Biochemist: The target is a bacterial transposase, and the binder is an antibody Fv with a heavy chain (HC) and a light chain (LC), each numbered sequentially as shown.
Target sequence: MTEARQKLDIPFNSDTEIMEMVEQFEQCRWPYERWTHRAHLGVAATYLQRFPFDLALQRVRHHIQQYNQKCGDPNGYHETVTILFMCKARSYLQGQTPGTPLTAAVDSLTQECNKQWLLRYYTAERLWSSEAKHSWLEPDLQMLDF
Starting binder: VH: QVQLQESGPGLVAPSQSLSITCTVSGFSLTSSIVNWVRQPPGKGLEWLGMIFILGIASYNSALKSRLSISKDNSKSQVFLKMNSLHTDDTARYYCARLTDEGFDYWGQGTTVTVSS VL: DIVLTQSPASLSASVGETVTITCRASGNIYEVLAWYQQKQGKSPQLLVYYASNLADGVPSRFSGSGSGTQYSLKINSLQPDDFGSYYCQHYNLYITFGGGTKLEIK
Structures and outcomes alike are computed here, read from a model's own judgement of the interface, and nothing has been measured.
The first mutant carries two substitutions in CDR-H2: HC phenylalanine 52 to leucine and HC serine 58 to aspartate. In the starting design, the reference for now, Phe52 lies against target Phe53 and Arg90, and Ser58 hydrogen-bonds to Arg90. Is this mutant a stronger binder?

Structural biologist: Yes, it is predicted to be stronger, so both substitutions are carried forward. Leu52 keeps target Phe53 but gives up Arg90. Asp58 forms a salt bridge with Arg90 and a hydrogen bond to target Gln94. A negative charge facing a positive one probably helps, though the pair was changed together.

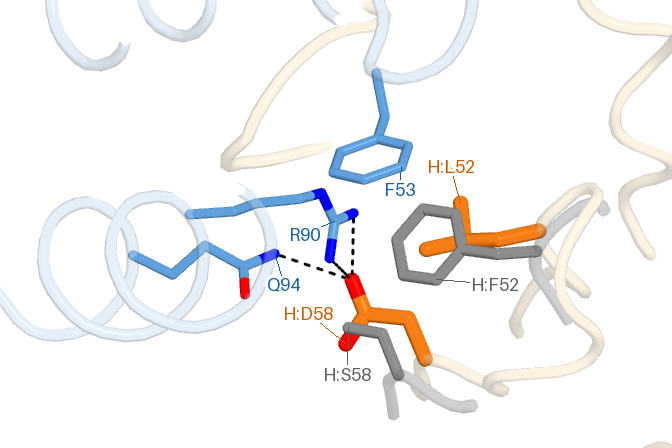
HC phenylalanine 52 to leucine and HC serine 58 to aspartate, with the old side chains in gray, the new ones in orange and target Phe53, Arg90 and Gln94 in blue. The close-ups each come from a single predicted structure, whose polar contacts are dashed; the text goes by what most predictions agree on, which may be fewer bonds.

Biochemist: Next, two neighbors in CDR-L3: LC leucine 93 to phenylalanine and LC tyrosine 94 to tryptophan. Leu93 nestles among target Leu48, Gln49, Leu93 and Gln94, and its backbone bonds to Gln94. Tyr94 sits on target Gln94 and Pro98 and bonds to the backbone of target Leu93. Where does the mutant land relative to the reference?

Structural biologist: Below it, by prediction, so the reference stands. Phe93 keeps its neighbors and adds Arg90, but the backbone bond to Gln94 is gone. Trp94 still covers Gln94 and Pro98 and bonds to the backbone of Gln94 and Gln96. Most contacts survive, so they don't fully explain the loss.

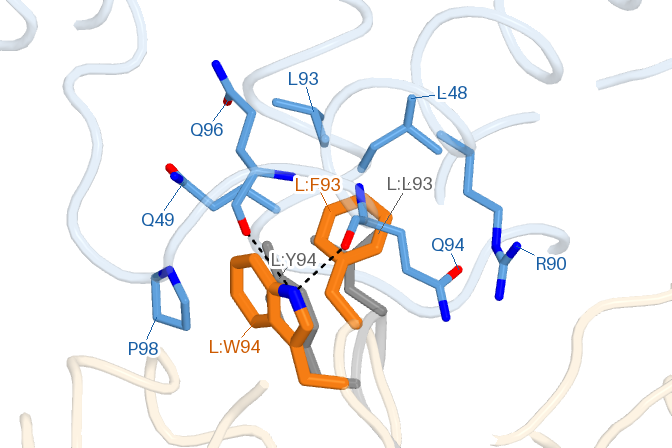
LC leucine 93 to phenylalanine and LC tyrosine 94 to tryptophan, near target Leu48, Gln49, Arg90, Leu93, Gln94, Gln96 and Pro98.

Biochemist: Now HC leucine 54 to glycine, in CDR-H2, with LC tyrosine 94 to histidine. Leu54 rests on target Ile83 and Trp136, and Tyr94 has the contacts just described. Does binding survive intact?

Structural biologist: No, it is predicted to weaken greatly, and neither substitution is kept. The model gives no reliable placement for the new residues, so there are no contacts to compare. Glycine has no side chain to cover Ile83 and Trp136, which may contribute, but the histidine came with it.

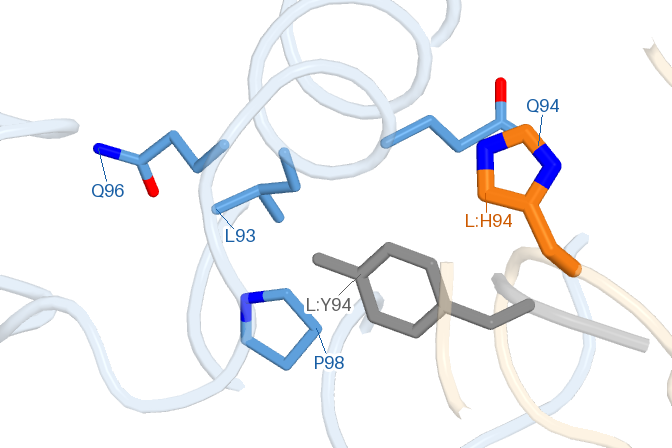
LC tyrosine 94 to histidine, with the mutant laid onto the earlier design's pose beside target Leu93, Gln94, Gln96 and Pro98.

Biochemist: Back to CDR-L3, with LC asparagine 92 to leucine and LC tyrosine 94 to glutamine. The Asn92 side chain hydrogen-bonds to the backbone of target Leu48, Gln49 and Phe51. Tyr94 is as before. Is the mutant worse at binding than the reference?

Structural biologist: Yes, far worse in the prediction, and the reference is unchanged. Again the new contacts can't be trusted. Leucine's side chain can't make Asn92's hydrogen bonds, a plausible cost, but the two substitutions can't be separated.

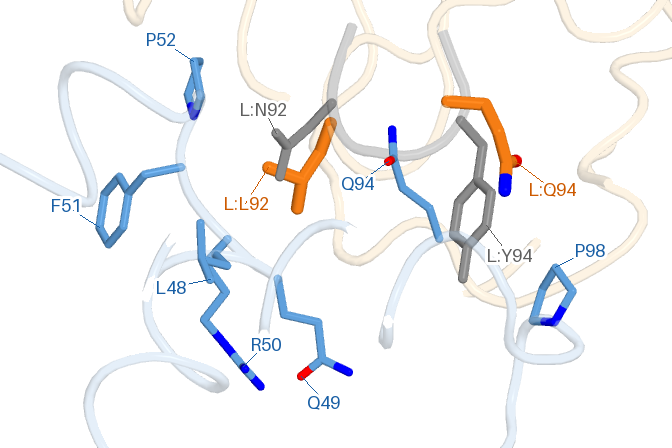
LC asparagine 92 to leucine and LC tyrosine 94 to glutamine, laid onto the earlier design's pose near target Leu48, Gln49, Arg50, Phe51, Pro52, Gln94 and Pro98.

Biochemist: Here is a single substitution, LC leucine 93 to asparagine. The old side chain sits among target Leu48, Gln49, Leu93 and Gln94. Is this mutant a stronger binder?

Structural biologist: No, it's predicted to be a much weaker one, so Leu93 stays. No dependable arrangement emerges for Asn93. With nothing else changed, the loss belongs to this position, and the likely reason is a polar side chain replacing a greasy one beside target Leu48 and Leu93.

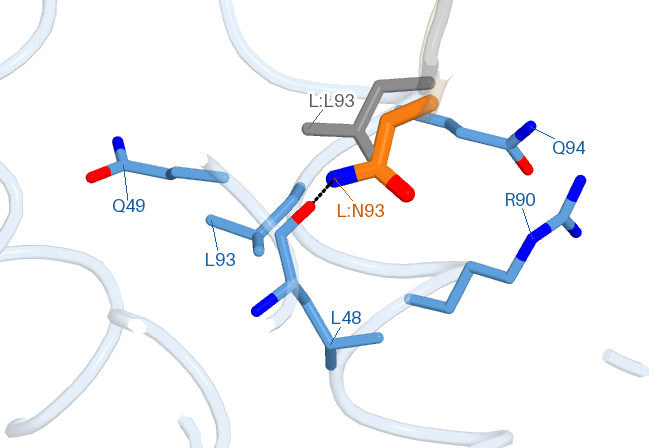
LC leucine 93 to asparagine, near target Leu48, Gln49, Arg90, Leu93 and Gln94.

Biochemist: The same position gets an aromatic ring in LC leucine 93 to tyrosine, paired with HC isoleucine 56 to threonine in CDR-H2. Ile56 only grazes target Cys87 and Leu144. Where does this one land relative to the reference?

Structural biologist: Far below it, as modelled, and both substitutions are dropped. The interface isn't settled enough to read. Tyrosine is bulkier than leucine and carries a polar hydroxyl, either of which may suit this spot poorly, but threonine's share is unknown.

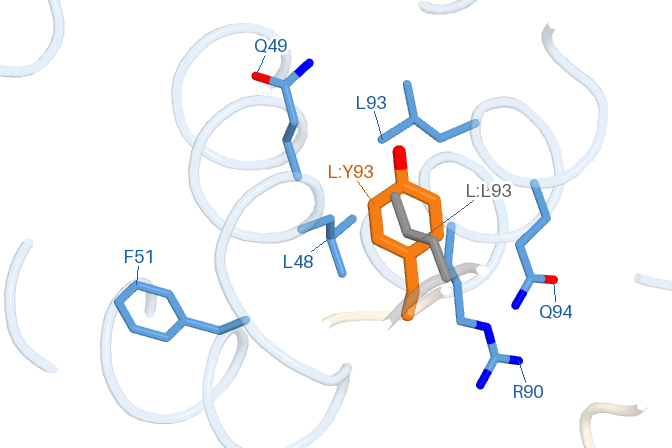
LC leucine 93 to tyrosine, near target Leu48, Gln49, Phe51, Arg90, Leu93 and Gln94.

Biochemist: What about HC aspartate 58 back to serine, together with LC asparagine 92 to arginine? Asp58 holds the salt bridge to target Arg90 and the bond to Gln94, while Asn92 bonds to the backbone of Leu48, Gln49 and Phe51. Does binding survive intact?

Structural biologist: No, the prediction is a large weakening, and Asp58 and Asn92 both remain. The model can't place either replacement with confidence. Serine has no charge to pair with Arg90, which fits the loss, though the long, charged Arg92 may be as much to blame.

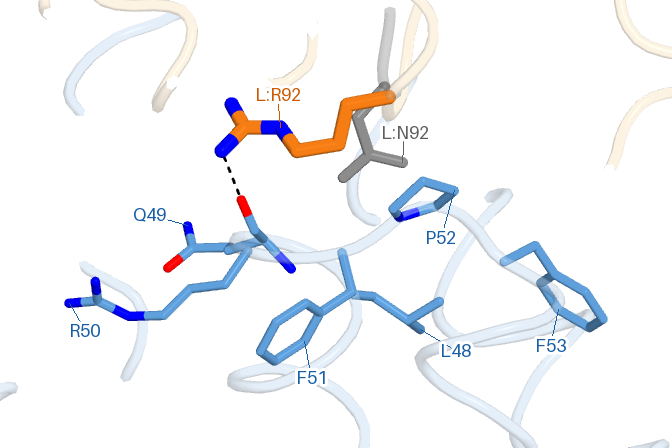
LC asparagine 92 to arginine, near target Leu48, Gln49, Arg50, Phe51, Pro52 and Phe53.

Biochemist: Next come HC serine 32 to tyrosine, in CDR-H1, and LC tyrosine 94 to arginine. Ser32 is only lightly in touch with target Asp54, and Tyr94 still covers Gln94 and Pro98. Is this mutant worse at binding than the reference?

Structural biologist: Yes, far worse by prediction, so the reference holds. The binder moves to a different pose, where Arg94 forms a salt bridge with target Glu23, Tyr32 has no lasting contact and HC Leu52 loses Phe53. The new charge pair evidently doesn't make up for the shift.

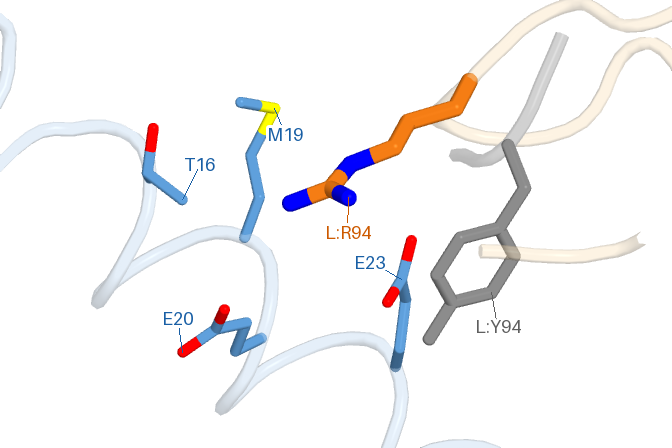
LC tyrosine 94 to arginine, with the old binder laid onto the new pose near target Thr16, Met19, Glu20 and Glu23.

Biochemist: Two light-chain tyrosines change next: LC tyrosine 30 to arginine, in CDR-L1, and LC tyrosine 94 to leucine. Tyr30 bonds to target Gln49 and lies over Gln49 and Arg50. Is this mutant a stronger binder?

Structural biologist: No, it's predicted to be weaker, and both tyrosines stay. Arg30 keeps Gln49 but loses Arg50, as might be expected when two positive charges meet. Leu94 keeps only Gln94, and LC Ile2 comes away from Pro98. The shares can't be divided.

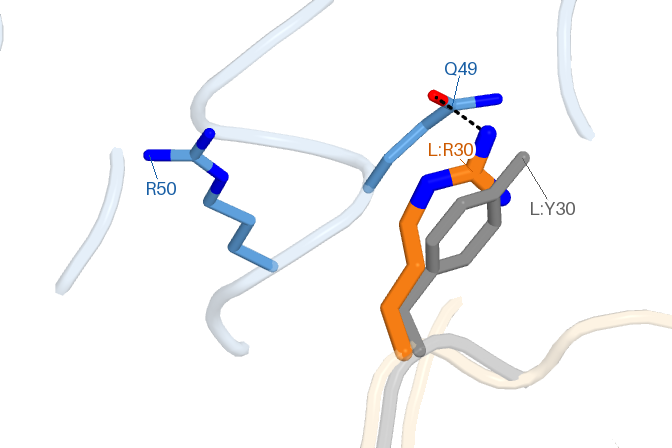
LC tyrosine 30 to arginine, near target Gln49 and Arg50.

Biochemist: Then LC tyrosine 30 to asparagine, alongside HC aspartate 58 to serine. Both old residues have the contacts already given. Where does the mutant land relative to the reference?

Structural biologist: Far below it in the prediction, and nothing is carried forward. There is no firm pose to interpret. Asparagine is smaller than tyrosine and has no ring to lie over Gln49 and Arg50, while serine gives up the charge facing Arg90. Either could matter.

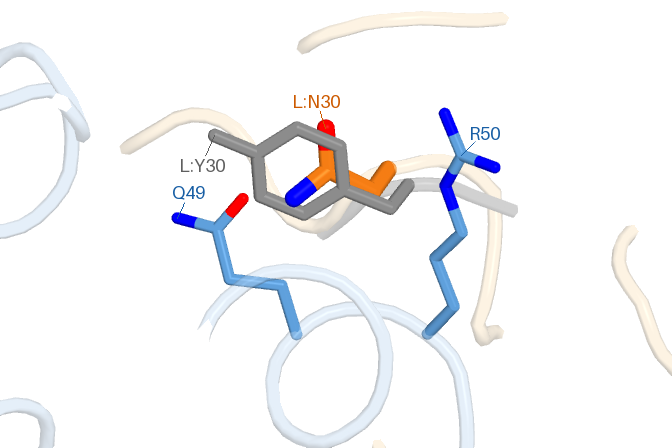
LC tyrosine 30 to asparagine, near target Gln49 and Arg50.

Biochemist: Now LC tyrosine 50 to glutamate, in CDR-L2, with LC tyrosine 94 to asparagine. Tyr50 has only marginal contact with target Arg50, Phe51, Pro52 and Leu55. Does binding survive intact?

Structural biologist: Yes, about intact by prediction, but with no gain the reference keeps both tyrosines. Glu50 finds no stable partner. Asn94 still touches target Gln94 and bonds to its backbone, which may be why little is lost.

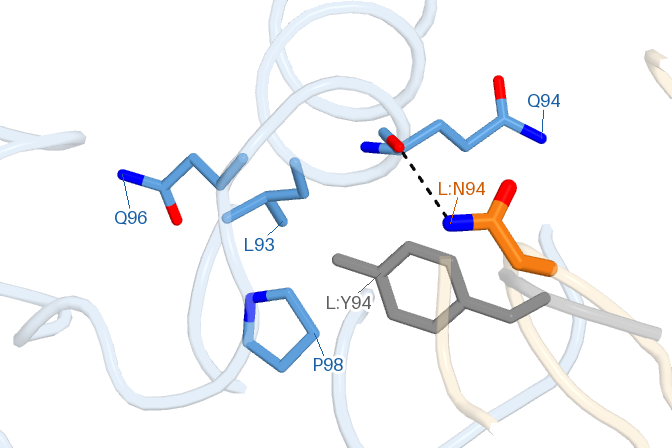
LC tyrosine 94 to asparagine, near target Leu93, Gln94, Gln96 and Pro98.

Biochemist: HC isoleucine 56 to asparagine comes with LC tyrosine 30 to arginine. Ile56 grazes Cys87 and Leu144, and Tyr30 covers Gln49 and Arg50. Is this mutant worse at binding than the reference?

Structural biologist: Yes, much worse as predicted, so Ile56 and Tyr30 stay. The new contacts are too uncertain to use. Arginine near target Arg50 again looks unfavorable, but polar Asn56 beside Cys87 and Leu144 could also contribute.

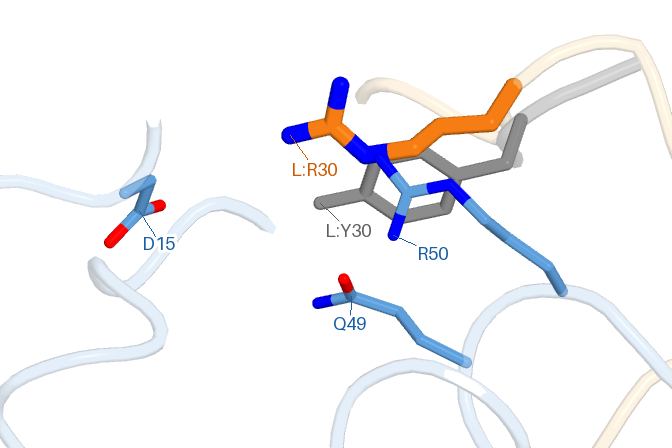
LC tyrosine 30 to arginine, laid onto the earlier design's pose near target Asp15, Gln49 and Arg50.

Biochemist: Another single substitution is HC isoleucine 33 to glycine, in CDR-H1. Ile33 leans on target Asp54. Is this mutant a stronger binder?

Structural biologist: Yes, it's predicted to be stronger, and Gly33 joins the reference. Glycine hardly meets Asp54, but HC Leu52 now reaches that residue and Asp58 sits more closely on Arg90. Removing a greasy side chain from beside a charged one probably costs little and may leave its neighbors room.

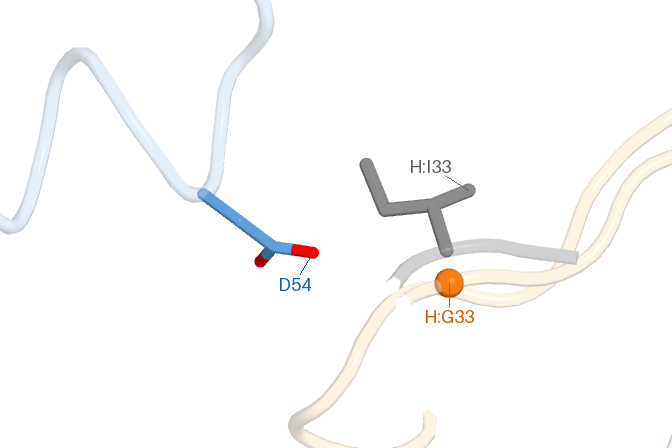
HC isoleucine 33 to glycine, near target Asp54.

Biochemist: On that new reference, HC leucine 54 to isoleucine is combined with LC asparagine 92 to glycine. Leu54 covers Ile83 and Trp136, and Asn92 has its three bonds to target backbone. Where does the mutant land?

Structural biologist: Above it, by prediction, and both substitutions are carried forward. Ile54 still covers Ile83 and Trp136. Gly92 loses all three bonds and only brushes Phe51 and Pro52, yet HC Leu98 gains Pro52 and LC Tyr94 now bonds to the backbone of Gln94 instead of Leu93. Asp58 loses its bond to Gln94, and LC Ile2 loses Pro98. Which substitution helps is unresolved, but Asn92's bonds look dispensable.

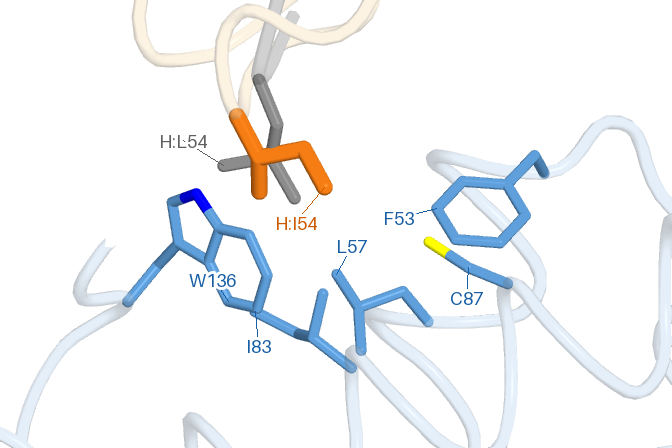
HC leucine 54 to isoleucine, near target Phe53, Leu57, Ile83, Cys87 and Trp136.

Biochemist: LC tyrosine 94 to asparagine returns, this time alone. Tyr94 now lies on target Gln94 and bonds to its backbone. Does binding survive intact?

Structural biologist: No, it is predicted to weaken, so Tyr94 stays. Here Asn94 makes no lasting contact, whereas it held Gln94 in the earlier pair. The shorter side chain probably can't replace the tyrosine in this context.

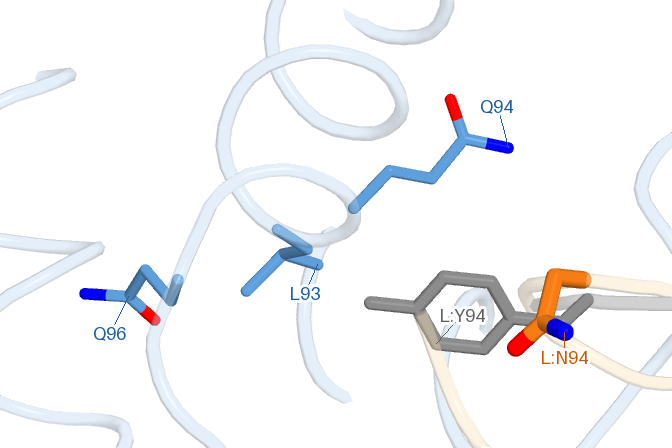
LC tyrosine 94 to asparagine, near target Leu93, Gln94 and Gln96.

Biochemist: Finally, HC serine 32 to threonine with LC leucine 93 to aspartate. Ser32 just brushes Asp54, while Leu93 lies against target Arg90, Leu93 and Gln94 and bonds to Gln94 through its backbone. Is this mutant worse at binding than the reference?

Structural biologist: Yes, far worse in the prediction, and neither is kept. The pose shifts, Asp93 has only loose contacts and LC Tyr30 loses Gln49. Thr32 touches Asp54 as lightly as serine did, so the charged Asp93 in a greasy spot is the likelier cause.

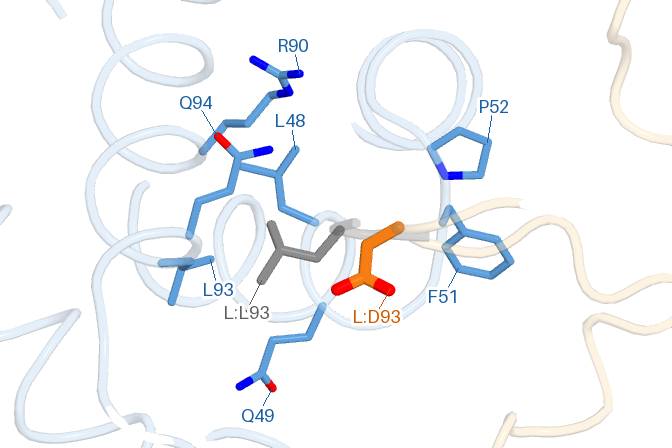
LC leucine 93 to aspartate, near target Leu48, Gln49, Phe51, Pro52, Arg90, Leu93 and Gln94.

Biochemist: So which design ends up best?

Structural biologist: The one with HC Gly33, Leu52, Ile54 and Asp58 and LC Gly92, predicted to bind far better than the start.
Final binder: VH: QVQLQESGPGLVAPSQSLSITCTVSGFSLTSSGVNWVRQPPGKGLEWLGMILIIGIADYNSALKSRLSISKDNSKSQVFLKMNSLHTDDTARYYCARLTDEGFDYWGQGTTVTVSS VL: DIVLTQSPASLSASVGETVTITCRASGNIYEVLAWYQQKQGKSPQLLVYYASNLADGVPSRFSGSGSGTQYSLKINSLQPDDFGSYYCQHYGLYITFGGGTKLEIK

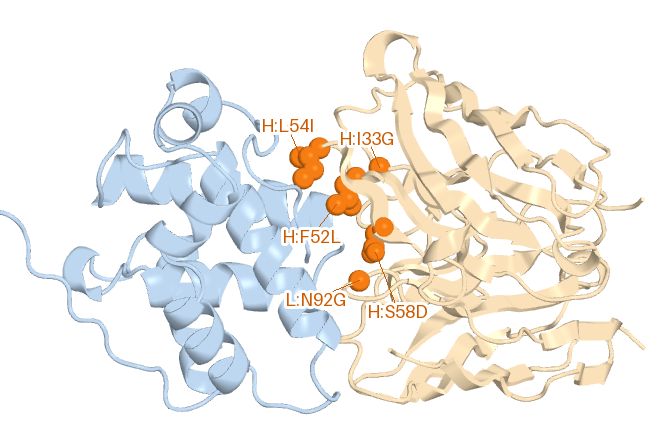
The whole final complex, with the target in pale blue, the binder in pale orange and the side chains that differ from the start as orange spheres.

Biochemist: What does this target want from a binder?

Structural biologist: The predictions favor a greasy, leucine-sized side chain at LC 93, set among target Arg90, Leu93 and Gln94. Asparagine fails there alone, and phenylalanine, tyrosine and aspartate all fail in pairs. They favor tyrosine at LC 94 over target Gln94, since no replacement improves on it, and tyrosine at LC 30 over Gln49 and Arg50, where arginine and asparagine appear only in losing pairs.

On the heavy chain, they favor an acid at 58 facing Arg90, though it was never tested alone. Position 54 seems to want a branched greasy side chain against Ile83 and Trp136, and glycine there belongs to a poor pair. Leucine at 52 serves well beside Phe53 and Asp54. Small residues suit HC 33, shown by a single substitution, and probably LC 92, where leucine and arginine sit in losing pairs. Above all, avoid polar or charged side chains at LC 93, and be wary of adding positive charge near target Arg50.